A phenylalanine on a short strand marked the middle of the site studied here on NreC, a bacterial oxygen regulatory protein. A 63-residue minibinder lay against that strand and the helices around it.

Target sequence: MAKIRVLLTDDHTLFRQGIRTLLSAENDMEVAGEAGNASDAVTVARQVRPDVVLMDIGMTGMSSFEATRIIRKERPETRVVFLSMYDDEDYLAECVDIGASGYVLKESPIDQLVTAIREVHRGGSFLSPRLLTRLVDDFRMQGRGPRQPRFGTLTKRELEILKMLAEGKSVKEIATGFELSVKTVEAHKFNLMRKLDIHNKAQLVQYAIQKKVIRLPEPIPGWG

Starting binder: MRKFKITSTFNEKINTVSFKIRDEETDEVETIVVALPDDINSDEEKLKFIENIAEQLLELYKQ

Here is the predicted structure of the unmutated complex.
């Protein structure tokens, strides 16, 4: 079985060494890289292409949240678990804004950190109670109609549908092409727009442009 | 109105609750794990916490 490849980012060398040792004891993961600051984490993530980045919050220099935006934009498959010494309200607000998949306090038992790594690798989320409460409170305070949480990444089907919508295909054309009902395609469209925090077609097209033009498949080589 | 089903599984060993939120139209599932606060010790308190979180998640997903 392939091990989960983890990039460990923390500016405290002794803490980072301790986490490295603890994670190395797990049979299903390995520390594939280390960084002492957020800027270096971006550079190392490009080189190592980790599955999961452990990202300490509150490092000096480039913001951990800015680094996360860059890493995720460049490689959406990479998941980020934030590490924090404290449940700081400003950090919680940034985590909600970015749509964080994982958030773990440094004081938490190591088994929770390991669980968080596994869960976000599988496409799920690991949240603190305060982060979840903040998310719900933000939803209530805005009081402006339906909003859905921004958890996880797009599924394969959602990505396929995003591509076809960005290419100008109608929901009906997409439904026919995938042999799905129109209702099912609309549900996928709603879910992907929720996950991306997109509220109209113009924003969807804008997102597709920012993620670069849809790539055509490479020509299939001859048989053999 | 979007329909979602939420189920939960408590993991006593690591003191977490796993919530699985199924979109009944697509059958796709999102998983959210939440660590229980350290100051909740009785089974009754844990159940109340889990039920409260499930209600919050329903609120987020129904909207």
């Amino acid at each position: 079985m392939a091990k989960i490849r983890v990039l460990l980012t923390d500016d405290h060398t002794l803490f980072r060494q301790g986490i490295r040792t603890l994670l190395s004891a797990e049979n299903d993961m390995e520390v594939a890289g280390e960084a002492g600051n957020a800027s270096d984490a971006v550079t190392v993530a490009r080189q190592v292409r980790p599955d999961v980045v452990l990202m300490d919050i509150g490092m000096t220099g480039m913001s951990s949240f800015e680094a996360t935006r860059i890493i995720r934009k460049e490689r959406p498959e990479t998941r980020v678990v934030f590490l924090s010494m404290y449940d700081d309200e400003d950090y919680l607000a940034e985590c909600v804004d970015i749509g964080a998949s994982g958030y773990v306090l440094k004081e938490s038992p190591i088994d929770q950190l390991v669980t968080a790594i596994r869960e976000v690798h599988r496409g799920g989320s690991f949240l603190s109670p305060r982060l979840l409460t903040r998310l719900v409170d933000d939803f209530r305070m805005q009081g402006r109609g339906p909003r859905q949480p921004r958890f996880g990444t797009l599924t394969k089907r959602e990505l396929e549908i995003l591509k076809m919508l960005a290419e100008g295909k109608s929901v009906k054309e997409i439904a026919t092409g995938f042999e799905l009902s129109v209702k099912t395609v609309e549900a996928h469209k709603f879910n992907l727009m929720r996950k991306l925090d997109i509220h109209n077609k113009a924003q969807l097209v804008q997102y597709a442009i920012q993620k670069k033009v849809i790539r055509l498949p490479e020509p299939i080589p001859g048989w053999g | 109105m979007r329909k979602f089903k939420i189920t939960s599984t408590f993991n006593e060993k690591i003191n977490t609750v796993s919530f699985k939120i199924r979109d009944e139209e697509t059958d796709e599932v999102e998983t959210i794990v939440v660590a229980l606060p350290d100051d909740i010790n009785s089974d009754e308190e844990k159940l109340k916490f889990i039920e409260n979180i499930a209600e919050q998640l329903l609120e987020l997903y129904k909207q």

That phenylalanine was the target's F126. Below, residues numbered up to 63 belong to the binder and all higher numbers to the target. Each round mutated the parent sequence, meaning the best design so far, and was judged against it. All structures and binding effects were computed, and only experiments could confirm them.

## Round 1: E28->R

E28->R, on the binder's third strand, came out behind in the prediction. The glutamate had hydrogen-bonded to the target's T155, although it sat near the like-charged E158. Arginine removed that charge conflict but found no lasting partner, and the binder also lost E25's salt bridge to K183 and D23's hydrogen bond to N191. These losses probably outweighed any electrostatic relief.

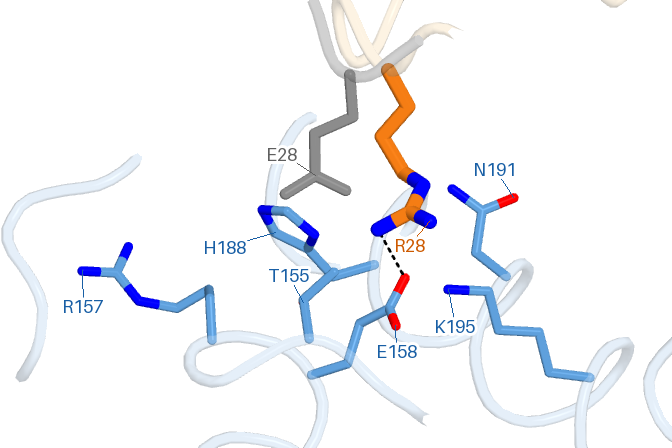
E28->R near the target's T155, E158 and H188, with the old side chain gray, the new one orange and target residues blue. Dashes in these pictures mark polar contacts in a single prediction; the text follows the consensus of the predictions, so the two can differ.

## Round 2: N15->R

With N15->R, on the second strand, computed binding went up. Asparagine had only grazed the target's Q112, whereas the arginine formed a backbone hydrogen bond with it. Neighboring I14 also settled against Q112, and E28 against H188. Since no new salt bridge appeared, the benefit may have come from better seating of this stretch of chain. This design became the parent sequence.

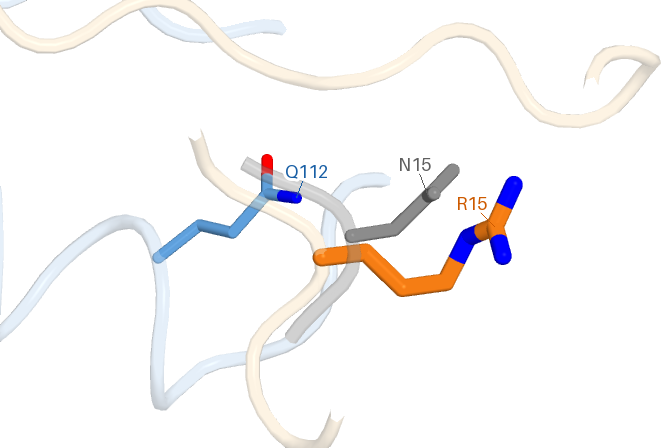
N15->R beside the target's Q112.

## Round 3: I53->V and Y61->V

The modelled interaction got weaker when I53->V and Y61->V were made together in the binder's helix. The smaller valine at 53 still rested on the target's L132, but position 61 gave up its backbone hydrogen bond to Q148. Farther away, R2 and D23 lost their hydrogen bonds to N191. Either mutation could have been responsible.

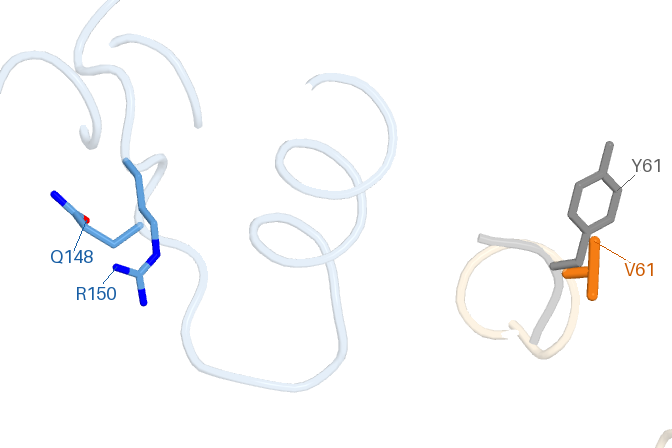
Y61->V near the target's Q148 and R150.

## Round 4: E30->D and V33->D

E30->D and V33->D, both on the third strand, sent computed binding sharply down. E30 had formed salt bridges with the target's R194 and K195, while the shorter aspartate hardly reached R194. Position 33 kept its backbone pairing with S125 and L127, but now put a negative charge against E119 and the ring of F126. Lost attraction and new repulsion plausibly both contributed.

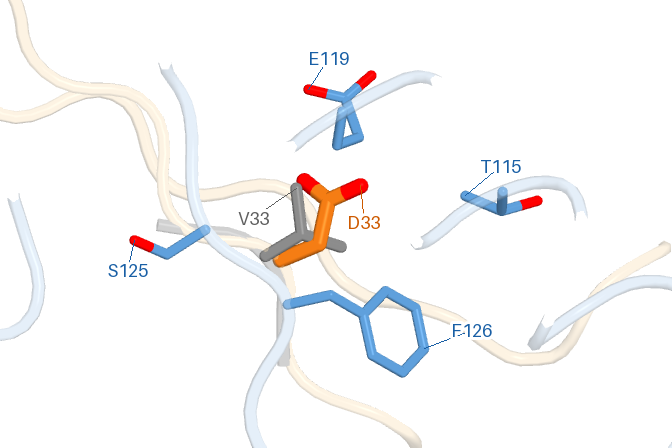
V33->D among the target's T115, E119, S125 and F126.

## Round 5: L60->E and K62->R

The pair L60->E and K62->R, at and just past the end of the helix, came out far behind in the prediction. Leucine had nestled against the target's L135 and V136, and glutamate left them, merely brushing F139, Q148 and F151. Position 62 had only a faint contact with F139 to lose. The likelier cause was therefore the charge introduced at a greasy patch, though it was not tested alone.

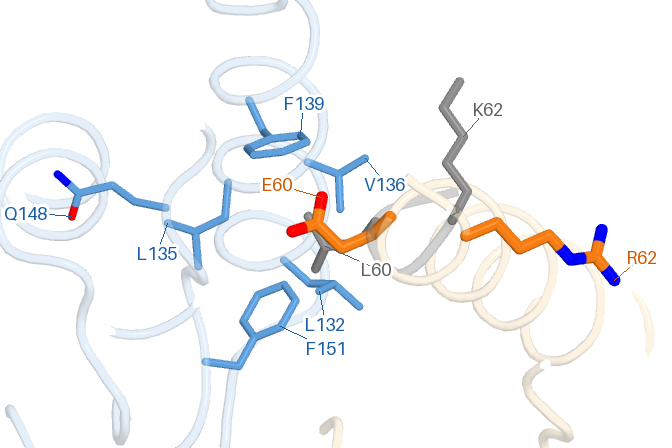
L60->E and K62->R near the target's L135, V136 and F139.

## Round 6: E28->V and Y61->F

Computed binding went down with E28->V and Y61->F. Valine left the target's T155 and H188 for G152, T153, L154, K195 and L196, and phenylalanine traded the backbone bond to Q148 for contact with F151. The binder moved on the target, and R2 and D23 let go of N191. The new contacts apparently did not repay the loss of the old arrangement.

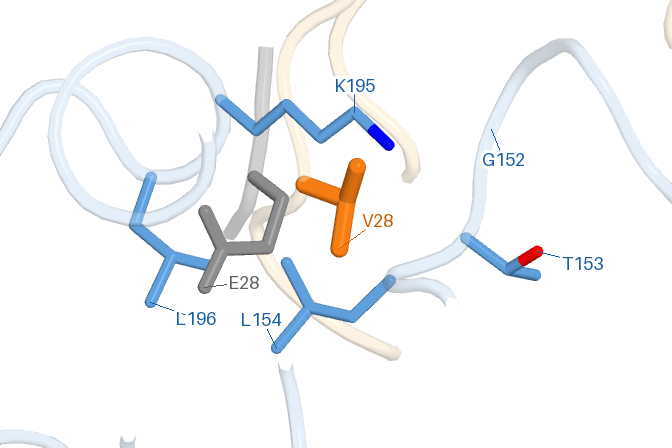
E28->V by the target's G152, T153, L154, K195 and L196, with the old binder superimposed on the new pose.

## Round 7: E28->T and A35->Y

E28->T with A35->Y left the modelled interaction about as strong as before. Threonine hydrogen-bonded to the backbone of the target's F151. The bulky tyrosine lay along F126 through P129 and hydrogen-bonded to D87, but the alanine's backbone pairing with L127 disappeared. The binder again changed position, with R2 moving to P149 and R15 releasing Q112. Gains and losses seemed to cancel, and the parent sequence was kept.

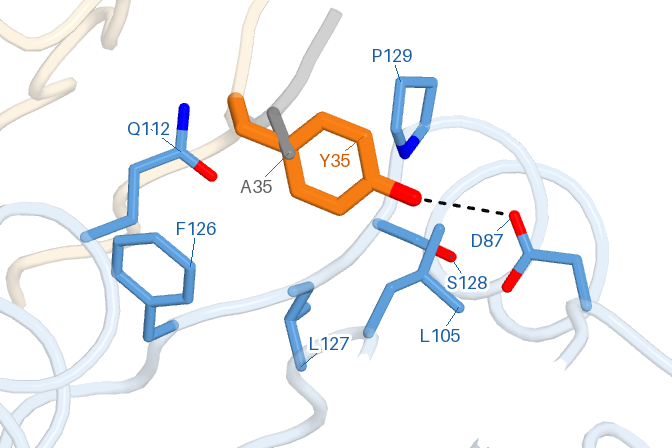
A35->Y near the target's D87, F126, L127, S128 and P129.

## Round 8: E28->Q

On its own, E28->Q came out behind in the prediction. Glutamine is nearly the shape of glutamate without the charge, yet it held neither T155 nor H188 on the target. The binder slid, and the bonds from R2 and D23 to N191 were lost. This suggested that glutamate helped position this edge of the interface despite the nearby E158.

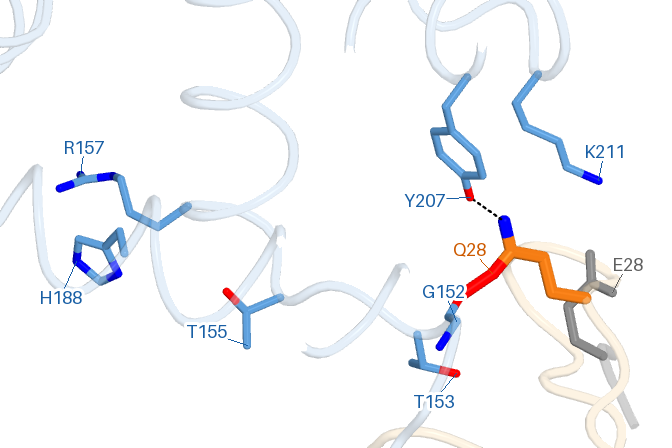
E28->Q near the target's T155, R157 and H188.

## Round 9: E30->P

E30->P made the modelled interaction weaker. The salt bridges to the target's R194 and K195 vanished, and E25 lost contact with A187 and the backbone of T184. Proline also tends to disturb a strand. As with aspartate earlier, the replacement probably could not supply a negative charge at the needed distance.

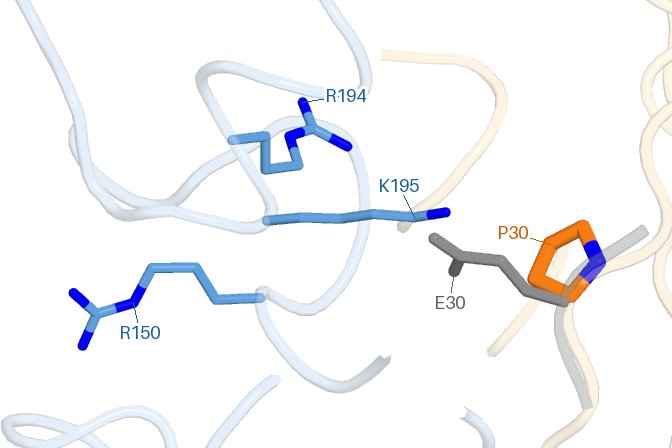
E30->P near the target's R150, R194 and K195.

## Round 10: T16->V and A35->S

Together, T16->V and A35->S came out ahead in the prediction. The contacts were unchanged and so did not explain the gain: position 16 still touched the target's Q112 and F126, and position 35 still touched F126 and paired with the L127 backbone. Swapping threonine's hydroxyl for a methyl may have suited the aromatic ring, but neither mutation could be credited separately. Both entered the parent sequence.

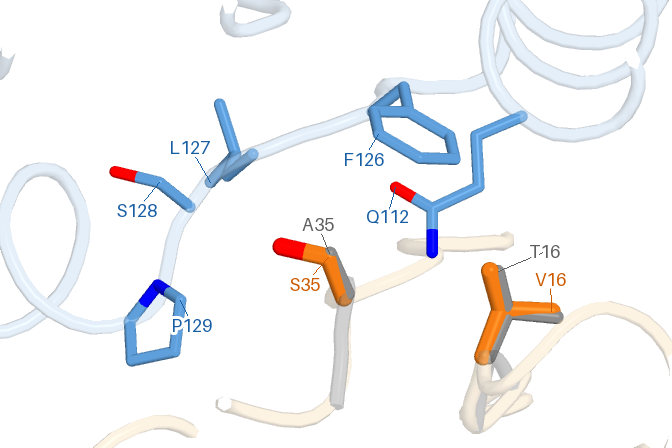
A35->S and T16->V around the target's Q112, F126 and L127.

## Round 11: V34->A

Trimming the third strand with V34->A made computed binding fall steeply. Valine had leaned on the target's P129, while alanine touched L132 instead. S35 also came away from F126, and I14 and R15 lost contacts with Q112. The branched side chain seemed to brace the strand, so that a small deletion loosened a wide area.

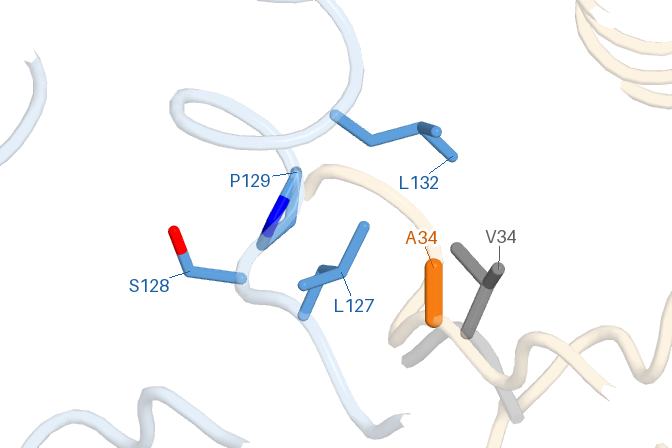
V34->A near the target's P129 and L132.

## Round 12: I53->D and L60->K

The helix mutations I53->D and L60->K fell far behind in the prediction. I53 had covered the target's L132, and L60 had covered L135, V136 and F139. The variant could not be placed reliably on the target, so its contacts were unknown. Charged groups are costly to bury against such nonpolar residues, which was a likely explanation.

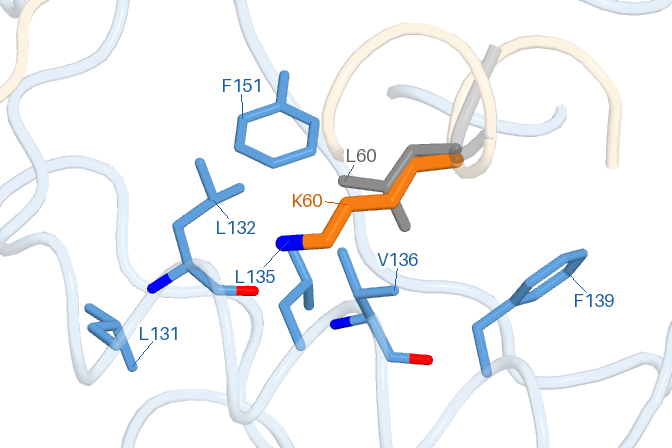
L60->K near the target's L135, V136 and F139, with the variant superimposed on the earlier design's pose.

## Round 13: R15->I and E59->D

The modelled interaction got much weaker with R15->I and E59->D. Isoleucine kept the backbone bond to the target's Q112. In the helix, aspartate kept the salt bridge to R140 but no longer lay along that side chain. Q56 lost its hydrogen bond to T133, L60 left L135, and I14 moved from Q112 to T115. Both regions may have loosened, but the two effects could not be separated.

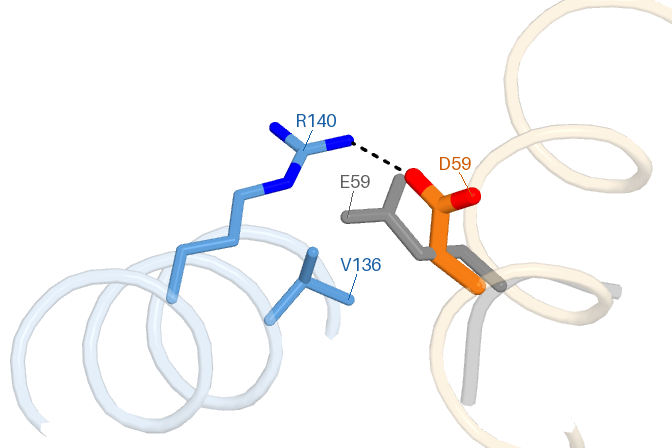
E59->D beside the target's V136 and R140.

## Round 14: R15->Q

Computed binding went down with R15->Q alone. The backbone hydrogen bond to the target's Q112 survived, so the contacts offered no explanation. That bond was evidently not arginine's whole contribution, and its charge or length may also have mattered.

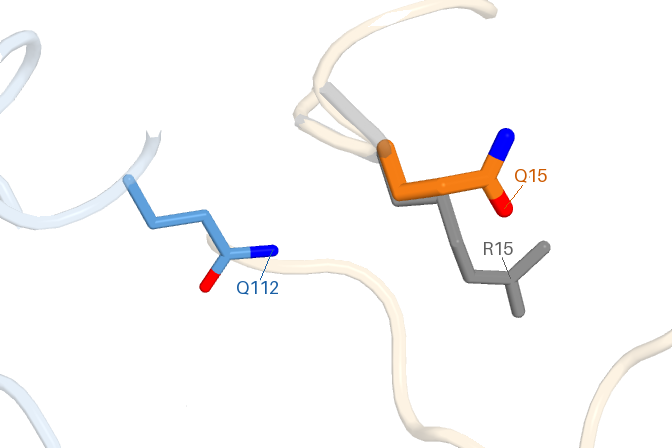
R15->Q beside the target's Q112.

## Round 15: I14->V

I14->V, in the loop before the second strand, made no real difference to computed binding. Valine preserved the contacts with the target's D111 and Q112, including the backbone hydrogen bond, and L60 additionally touched P149. Isoleucine's extra carbon seemed dispensable, and the parent sequence stayed as it was.

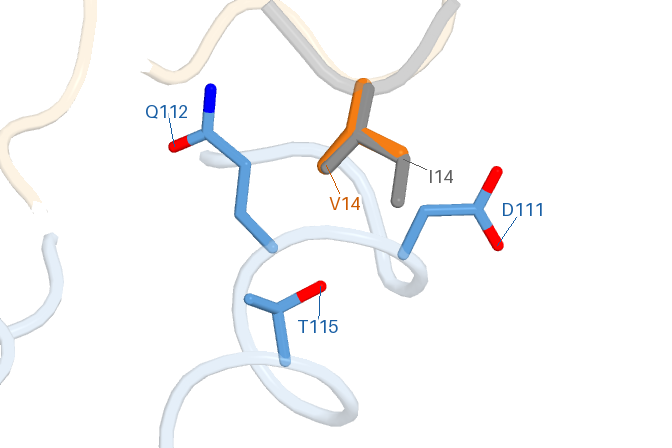
I14->V near the target's D111, Q112 and T115.

## What the predictions favored

The best design came from round 10. It carried N15->R, T16->V and A35->S, and came out far ahead of the starting binder in the prediction.

Final binder: MRKFKITSTFNEKIRVVSFKIRDEETDEVETIVVSLPDDINSDEEKLKFIENIAEQLLELYKQ

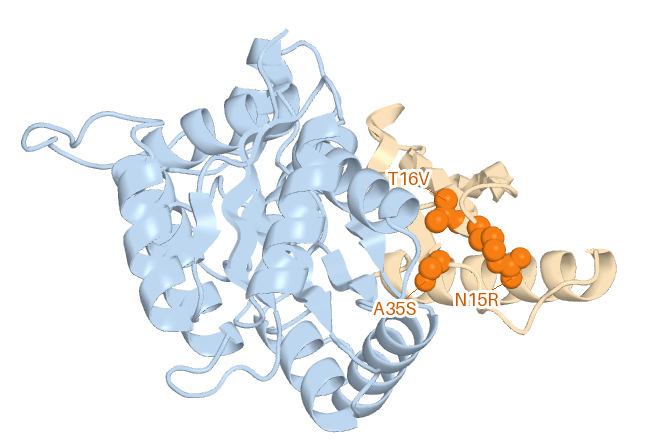
The final complex, with the target pale blue, the binder pale orange and the side chains that differ from the start shown as orange spheres.

The predictions favored a binder strand pairing with the target's S125 and L127 through positions 31, 33 and 35. Around it they favored V34 against P129 and compact, uncharged side chains at 16, 33 and 35 against F126. Near Q112, arginine did best of the residues tried at 15, while 14 accepted isoleucine or valine.

On the helix, they favored nonpolar I53, L57 and L60 over the target's L132, L135, V136 and F139, with E59 beside R140. At the polar edge, they favored glutamate at 30 for R194 and K195 and at 28 for T155 and H188, with R2 and D23 holding N191.

The changes to avoid, on these predictions, were charges at 33, 53 or 60, shorter acids at 30 or 59, proline at 30 and a smaller residue at 34. Of these, only the proline and the change at 34 were tested alone.